# Reading the mutations in a minibinder against Q89AI5

The target is the protein with UniProt accession Q89AI5, shown here as a sequence that may cover just one domain.

Target sequence: MLKTILAFDTSMSVCSISLLHKNRKYNIQKECRNNHTLYLLPMIHEILKKNHVSLNEINIIATSKGPGSFSGVRIALAVAQGISLGLNLPHVISLSTILIMAEQVWNNHKISKVLAIITVNKTSVYWIQYSRNFHGLWIKKSKAIILNLSKALEKILSLKKQWALVGNGWDKFPKNILKKIFITNITFPNSKYIISLISANSIYQKKEVLHKIIPIYLNER

The binding site is mostly helical. It includes a largely nonpolar patch formed by Leu41, Ile44, His45, Leu48 and Leu55, and a stretch from Arg74 to Leu87, where Gly82 and Gly86 leave the backbone open to close approach.

The binder is a helical protein of 106 residues. Its third helix lies along the site, while its first reaches target Leu85 and His211.

Starting sequence: SDEIQELRDELQRLADRVEELKQKIEQLLQRIAKGKLSPEIQDEIRQLAQLIRDLLQELQRLKERIDQLGSPDVRQLEDELKTLLSAVELLKQSIDAIQWSLRADS

Predicted starting complex, target first:
């Protein structure tokens, strides 16, 4: 059975929609900044119309689940849920923003070792390392940890193997030190690599319970 | 001060309506997930879409009243209003996606 996959990401400032249909891949992207709600549904309309695919031909909806923009991730999950429920699809695939960028590294550079550094605040970054095996699975090679900048720099300088750096947090470090380690300039995900992950290994097609992905609502003050 | 309290009371009333709307939509989404896409559910979706539009209009009118005061004393109201607008916009995205998906199956 041929899969028709609609994938999208609004987790960061660049919004991207991708479509796999009859073994052909399509992608559109646009700078959305803080306006994810203005762009997501119209962009999905656009990619389907331009490529003559009706919404009811879609078998798989996939999106990113973060880390990233709090509102951007929630909007993507809400739209993915709404489309899936209206089409009576059994599930939504949600994938880590980090794995999407890691798969881009593999696609562009054939590097299987990725270090993600994501800004937490002025003085700290989120750190996680992944390695890709021959089956296309990204395996954690570190715990996800938050480090102050000086400790993160120490760990970067101690790396002995070739690691590709991804994420938006590495601009906090001196460029000359980062040039001694492989730099990819991949700071945001592109949804076409969601399709690449799903195609690379069936483990990335793990089901999500639809009602549990409903976006966060009003809390307090 | 009386005007600010009147605005705070209205904002709270709107916040309560948004919470009721959220819970109705959550229950509806669970019913749709169980495969119960009846004409009754389609009518509920249309009604919820109208409630969303009504709430957005009321929140916009409240925003205009708060903006006209121009006082630093309304900053908390402005923040709470932004939170409510964001919440309703998120609910709108869910309902719009469902409505589009239902029409596309024809």
């Amino acid at each position: 059975m041929l899969k028709t996959i609609l994938a999208f990401d609004t987790s960061m400032s660049v919004c991207s929609i991708s479509l796999l249909h009859k073994n052909r891949k399509y992608n559109i992207q646009k700078e959305c900044r803080n306006n994810h709600t203005l762009y997501l549904l119209p962009m999905i309309h656009e990619i389907l119309k331009k490529n003559h695919v009706s919404l009811n031909e879609i078998n798989i909806i996939a999106t990113s689940k973060g880390p990233g923009s709090f509102s951007g991730v929630r909007i993507a999950l809400a739209v993915a849920q709404g489309i899936s429920l209206g089409l009576n699809l059994p599930h939504v695939i949600s994938l880590s923003t980090i794995l999407i960028m890691a798969e881009q590294v593999w696609n562009n550079h054939k590097i299987s070792k990725v270090l993600a550094i994501i800004t937490v605040n002025k003085t700290s970054v989120y750190w996680i390392q992944y390695s890709r095996n021959f089956h296309g699975l990204w395996i954690k090679k570190s715990k996800a940890i938050i480090l102050n900048l000086s400790k993160a720099l120490e760990k970067i300088l101690s790396l002995k193997k070739q690691w590709a750096l991804v994420g938006n947090g590495w601009d906090k470090f001196p460029k000359n030190i980062l040039k001694k380690i492989f730099i990819t300039n991949i700071t945001f995900p592109n949804s076409k690599y969601i399709i690449s992950l799903i195609s690379a290994n069936s483990i990335y097609q793990k089901k999500e319970v639809l009602h549990k992905i409903i976006p966060i609502y009003l809390n307090e003050r | 001060s009386d005007e600010i309290q009147e605005l705070r009371d209205e904002l709270q009333r709107l916040a309560d309506r948004v919470e009721e709307l959220k819970q109705k939509i959550e229950q509806l989404l669970q019913r749709i997930a169980k495969g119960k896409l009846s004409p009754e559910i389609q009518d509920e979706i249309r009604q919820l879409a109208q409630l969303i539009r009504d709430l957005l209009q009321e929140l916009q009118r409240l925003k205009e009243r708060i903006d006209q005061l121009g006082s630093p004393d309304v900053r908390q109201l402005e923040d709470e209003l932004k939170t409510l607008l964001s919440a309703v916009e998120l609910l709108k995205q869910s309902i719009d996606a469902i409505q589009w998906s239902l029409r596309a199956d024809s």

All structures and effects on binding described here are computed predictions, not laboratory measurements.

## Ser94 to Ile and Trp100 to Leu

Q: What happens when Ser94 becomes Ile and Trp100 becomes Leu, both in the binder's third helix?

A: The modelled interaction gets far weaker, so the starting design stays. Binder Ser94 only grazes target Ala78 and Gly82, whereas Trp100 spreads across Leu41, Ile44, His45, Leu48 and Leu55. The mutated binder cannot be placed reliably. Leucine may be too small to replace the broad ring, but this design does not separate the two mutations.

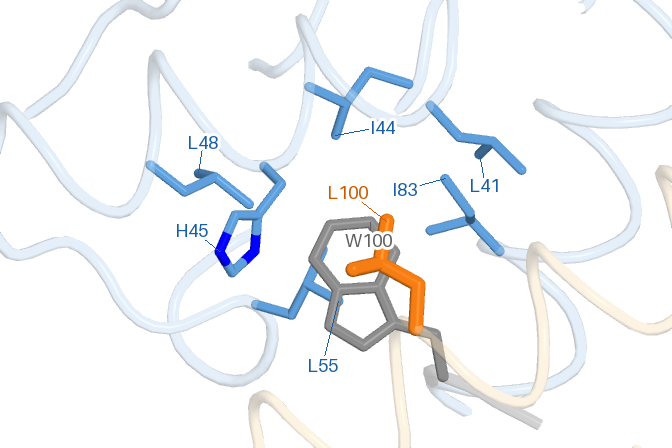
Trp100 to Leu, with the old side chain gray, the new one orange, and target residues including Leu41, His45 and Leu55 blue. Here and below, any dashes link polar atoms that lie close in one sampled model; the description keeps to bonds found in a majority of the models.

## Ser94 to Leu and Asp96 to Gln

Q: How does Ser94 to Leu fare with Asp96 to Gln, on the same helix?

A: This is expected to be a far stronger binder, and both mutations carry forward. Binder Leu94 rests against target Ala78 and Gln81, while position 96 only brushes Leu41 before and after. Nonpolar bulk filling space that serine left open is a plausible cause, although removing the aspartate's charge could also contribute.

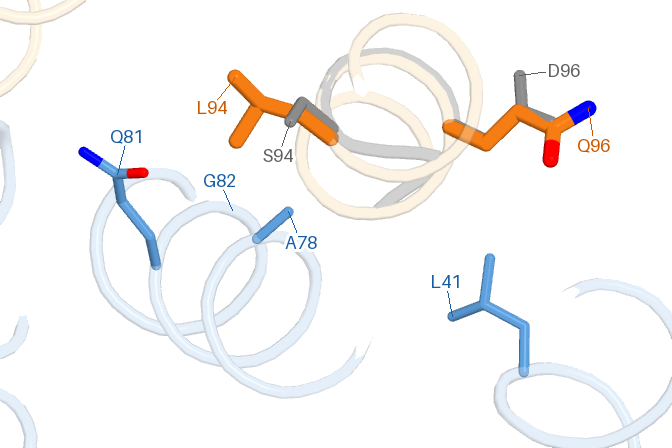
Ser94 to Leu and Asp96 to Gln, with target Leu41, Ala78, Gln81 and Gly82.

## Glu89 to Asn

Q: What follows when Glu89, earlier in the third helix, becomes the shorter, neutral Asn?

A: The modelled interaction is weaker than in the best design so far, and the mutation is dropped. Binder Glu89 leans on target Thr37, but asparagine finds no lasting partner, probably for lack of reach. New contacts elsewhere, including a hydrogen bond from binder Glu26 to target Asn219, do not compensate.

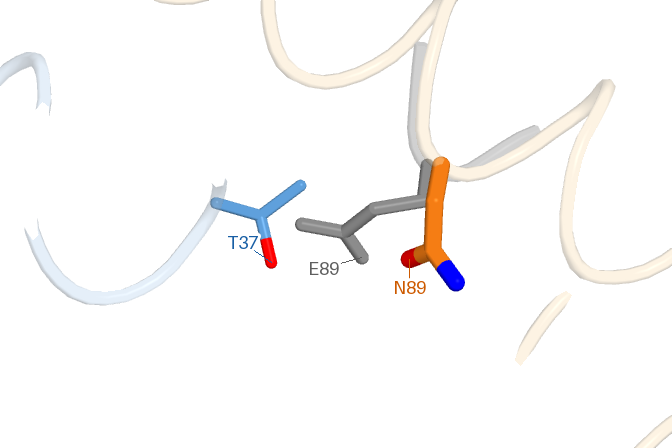
Glu89 to Asn, with target Thr37.

## Ala97 to Ile

Q: What does enlarging Ala97 to Ile do in the third helix?

A: A far weaker binder is expected, so alanine stays. Its methyl group sits against target Val79 and Gly82, and with isoleucine no dependable arrangement emerges. The helices probably lie too close here to admit a bulky, branched side chain.

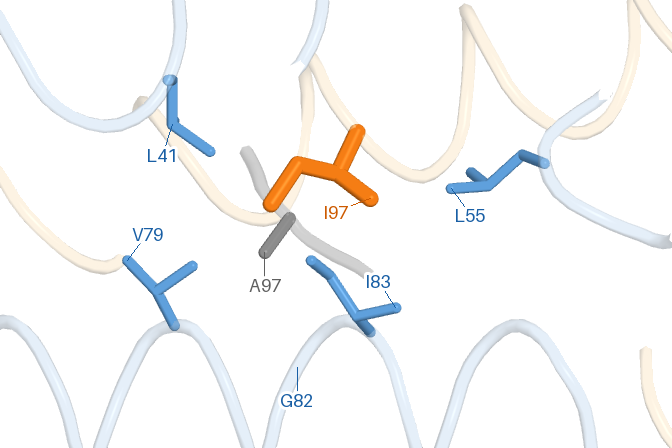
Ala97 to Ile, with target residues including Val79, Gly82 and Ile83.

## Ser101 to Thr

Q: One turn further along, how does Ser101 to Thr compare?

A: The modelled interaction is essentially unchanged, and serine stays. Both side chains touch target Ile83, Gly86 and Leu87, but threonine lacks serine's hydrogen bond to the Gly82 backbone. That bond may matter little, though contacts gained and lost elsewhere blur the comparison.

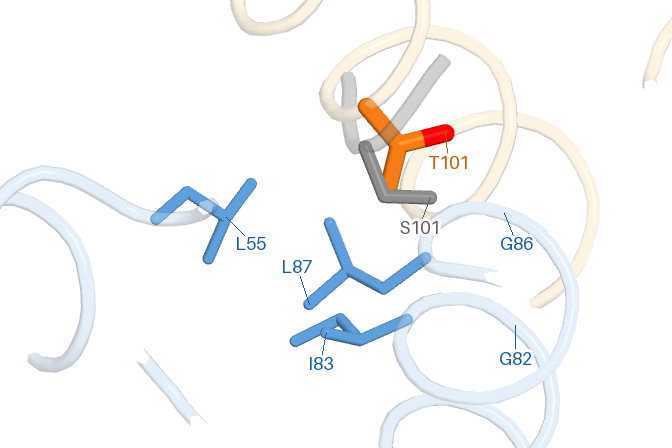
Ser101 to Thr, with target Gly82, Ile83, Gly86 and Leu87.

## Trp100 to Met

Q: What if the binder's Trp100 alone changes, to the flexible Met?

A: The modelled interaction becomes far weaker, and tryptophan is retained. Its contacts across the target patch from Leu41 to Leu55 give way to an uncertain placement of the binder. Methionine is also nonpolar, which suggests that this patch needs the ring's size and shape as well as its greasiness.

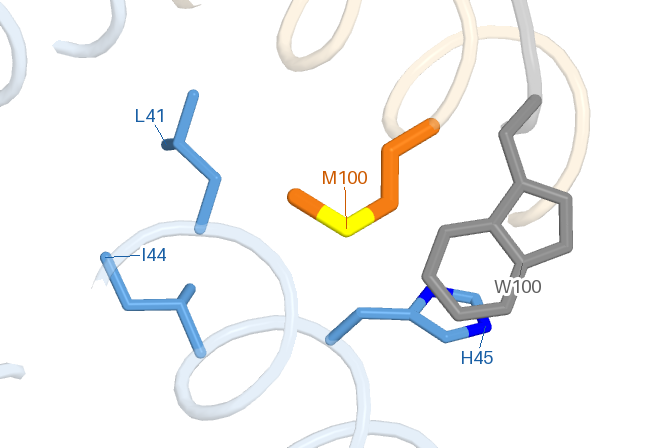
Trp100 to Met, with the old binder overlaid on the new pose and target Leu41, Ile44 and His45 drawn.

## Ser101 to Ala

Q: What comes of changing Ser101 to Ala, which removes its hydroxyl?

A: The design is expected to be a slightly stronger binder and becomes the best design so far. Alanine gives up the hydrogen bond to target Gly82 but still nestles against Ile83, Gly86 and Leu87. Burying a hydroxyl costs its bonds with water, and serine's bond to the target may not quite repay that cost.

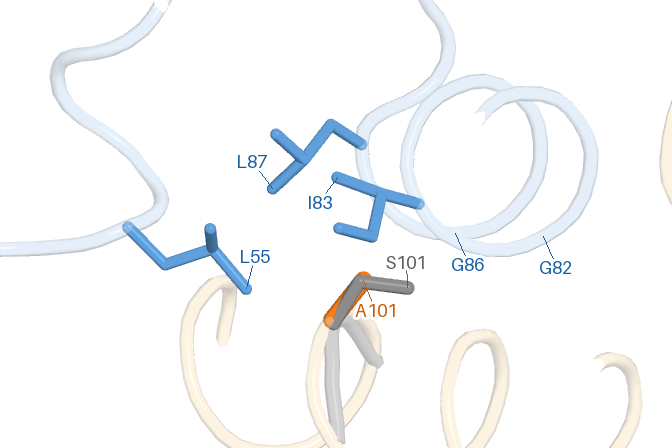
Ser101 to Ala, with target Gly82, Ile83, Gly86 and Leu87.

## Asp105 to Leu

Q: Near the end of the third helix, what is the effect of Asp105 to Leu?

A: Predicted binding stays about the same, so the mutation is not kept. Aspartate skims target Asn56 and Gly86, while leucine settles against Leu87. Neither that contact nor a new hydrogen bond from binder Lys22 to the target Leu218 backbone brings a clear benefit.

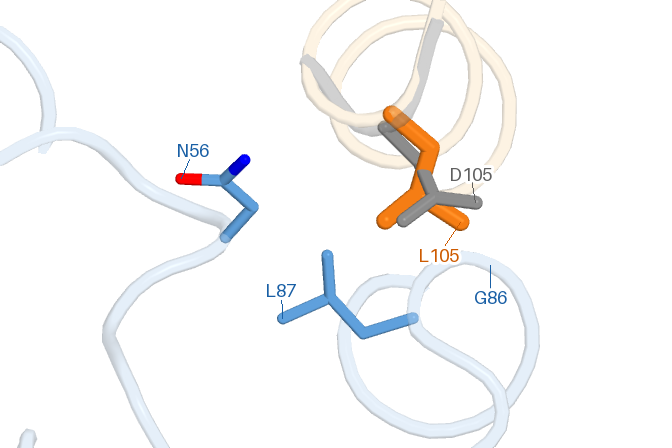
Asp105 to Leu, with target Asn56, Gly86 and Leu87.

## Gln93 to Val

Q: How does the binder respond when Gln93, in its third helix, becomes Val?

A: The modelled interaction holds roughly steady, and glutamine stays. Glutamine reaches target Thr37 and Ile75, whereas the shorter valine keeps only Thr37. Binder Ala97 also loses target Val79, but new contacts with target Arg221 may offset these losses.

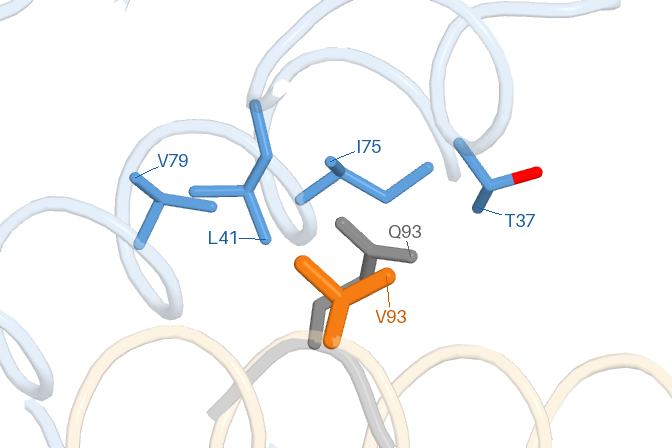
Gln93 to Val, with target Thr37, Leu41, Ile75 and Val79.

## Asp105 to Asn

Q: What happens when Asp105 becomes Asn, similar in shape but uncharged?

A: The modelled interaction gets stronger, and Asn105 carries forward. In place of aspartate's glancing contacts with target Asn56 and Gly86, asparagine lies against Leu87. Leucine also removes the charge and reaches Leu87 without a gain, so the polar amide itself probably matters.

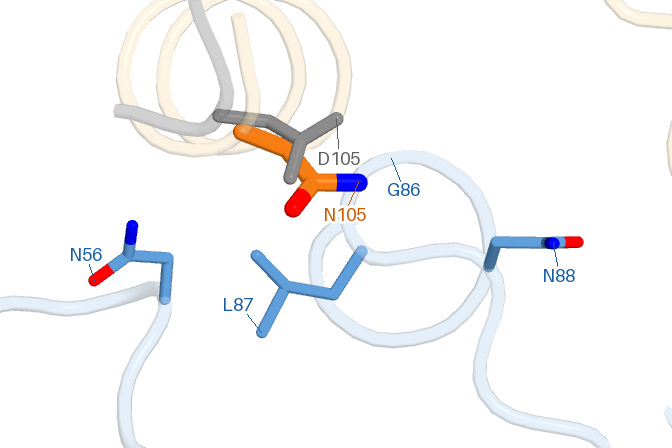
Asp105 to Asn, with target Asn56, Gly86, Leu87 and Asn88.

## Thr83 to Arg, Ile98 to Phe and Ala104 to Ile

Q: What do Thr83 to Arg, Ile98 to Phe and Ala104 to Ile do together in the third helix?

A: They are expected to make a weaker binder, and none is kept. Binder position 83 has no stable target partner either way. Phe98 adds target Leu85 and Gly86 to the existing Gly82 contact. Ile104 touches target Asn56 but loses alanine's contact with Leu55 and its backbone hydrogen bond to Asn56. That loss could explain the result, though no mutation is isolated.

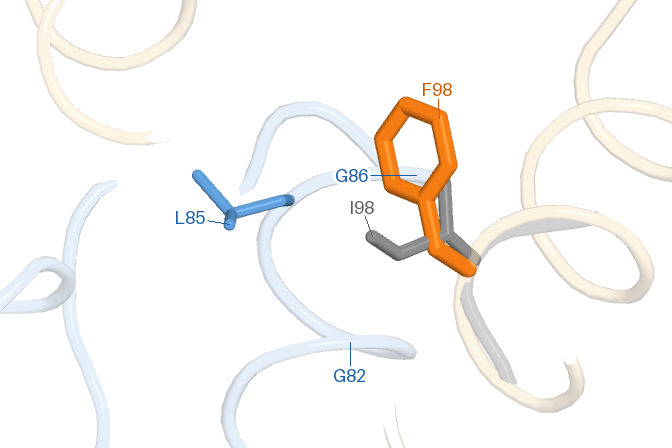
Ile98 to Phe, with target Gly82, Leu85 and Gly86.

## Gln30 to His and Ile98 to Asn

Q: What about Gln30 to His in the first helix, paired with Ile98 to Asn in the third?

A: The modelled interaction weakens, so both are discarded. Neither residue at binder position 30 holds a target contact in this comparison. Asn98 stays on target Gly82 and hydrogen bonds to its backbone, but binder Ile32 loses target Leu85, and binder Asp16 and Glu19 come near the likewise negative target Glu220. Lost nonpolar packing and charge repulsion may outweigh the new bond.

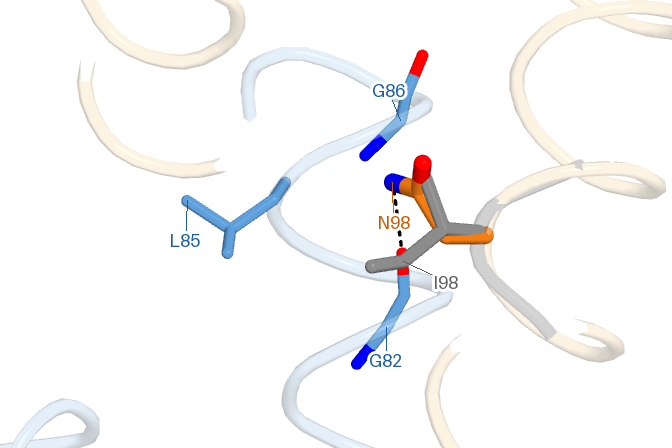
Ile98 to Asn, with target Gly82, Leu85 and Gly86.

## Glu26 to Trp, Leu29 to Tyr and Ala33 to Phe

Q: How do Glu26 to Trp, Leu29 to Tyr and Ala33 to Phe, all in the first helix, affect the design?

A: It is expected to bind about as well as before, and the mutations are left out. Trp26 adds target Ile214 to its Leu218 contact. Tyr29 keeps Leu85 and Ile214 and hydrogen bonds to the Leu210 backbone. Phe33 reaches Val209 and Leu210, where alanine only grazed Leu85. Binder Glu89 loses target Thr37, but the contacts do not clearly explain why so much added packing yields nothing.

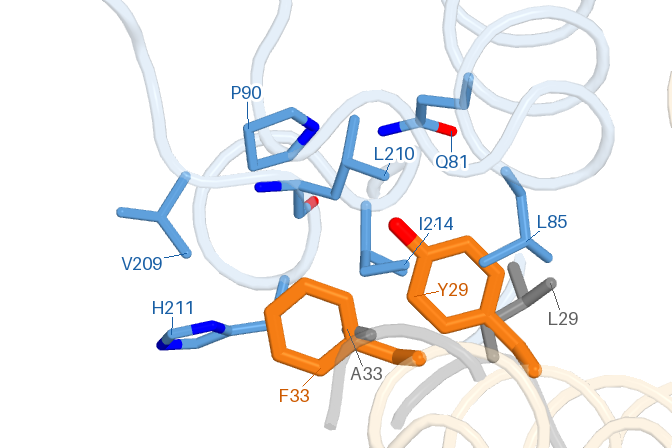
Leu29 to Tyr and Ala33 to Phe, with target residues including Leu85, Val209, Leu210 and Ile214.

## Ala101 to Glu

Q: Back in the third helix, what results from Ala101 to Glu?

A: The modelled interaction gets far weaker, and alanine stays. Alanine fits against target Ile83, Gly86 and Leu87, while the glutamate design has no trustworthy bound structure. A spot that accepts Ala, Ser and Thr probably offers neither room nor a partner for a long, charged side chain.

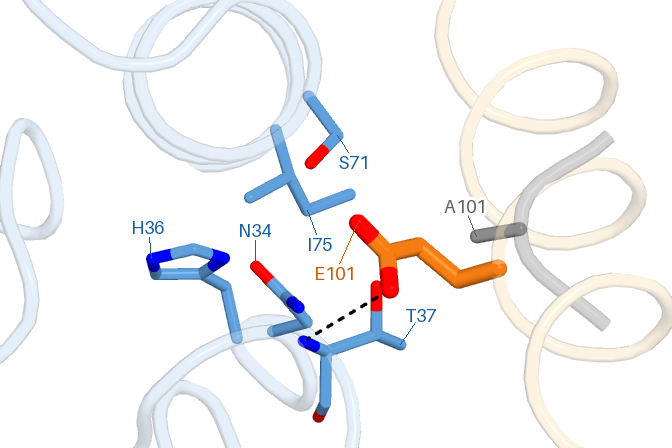
Ala101 to Glu, with the old binder overlaid on the new pose and target Asn34, His36, Thr37, Ser71 and Ile75 drawn.

## Ala87 to Glu, Leu90 to Ile and Ile98 to Leu

Q: What happens when the third helix takes Ala87 to Glu, Leu90 to Ile and Ile98 to Leu?

A: A stronger binder is expected, and all three carry forward. Binder Glu87 lightly touches the oppositely charged target Arg74, where alanine had no regular contact. Ile90 keeps Arg74 but lets go of Ala78 and Tyr217. Leu98 keeps Gly82 and adds Leu85. Better nonpolar fit or charge attraction may help, but the contributions cannot be separated.

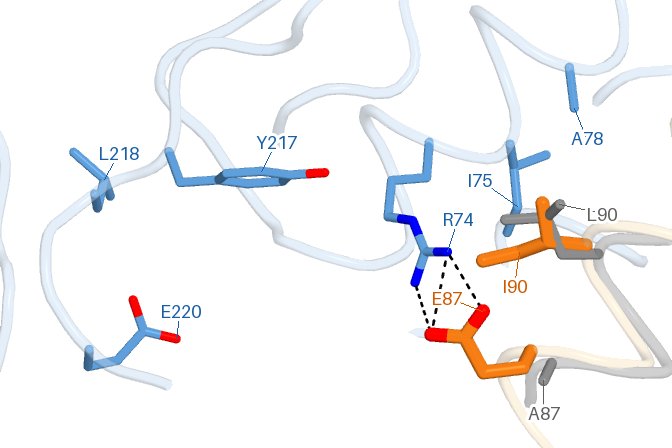
Leu90 to Ile and Ala87 to Glu, with target residues including Arg74, Ala78 and Tyr217.

## What this target wants from a binder

This last design is the best overall and is expected to be a far stronger binder than the start. It carries Glu87, Ile90, Leu94, Gln96, Leu98, Ala101 and Asn105.

Final sequence: SDEIQELRDELQRLADRVEELKQKIEQLLQRIAKGKLSPEIQDEIRQLAQLIRDLLQELQRLKERIDQLGSPDVRQLEDELKTLLSEVEILKQLIQALQWALRANS

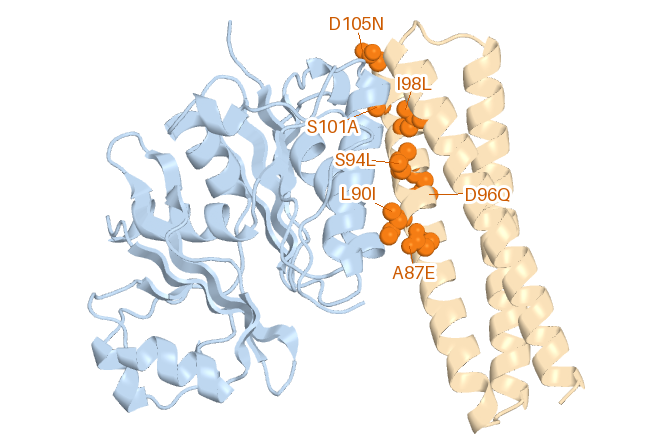
The final complex, with the target pale blue, the binder pale orange and side chains that differ from the start as orange spheres.

The predictions favor an interface carried by the binder's third helix, with a broad tryptophan at 100 over the target's Leu41 patch and small residues at 97 and 101 against the helix bearing Gly82 and Gly86. Leucines at binder positions 94 and 98 appear to suit that same target helix, though each arrives alongside other mutations.

At the edges, the predictions favor binder Glu89 reaching target Thr37, probably a small Ala104 beside target Leu55, and a neutral amide at 105, which in the final design hydrogen bonds to the target Gly86 backbone. Extra aromatic rings on the first helix bring no predicted gain. The clearest things to avoid are a smaller side chain at 100, bulk at 97 and a long, charged residue at 101.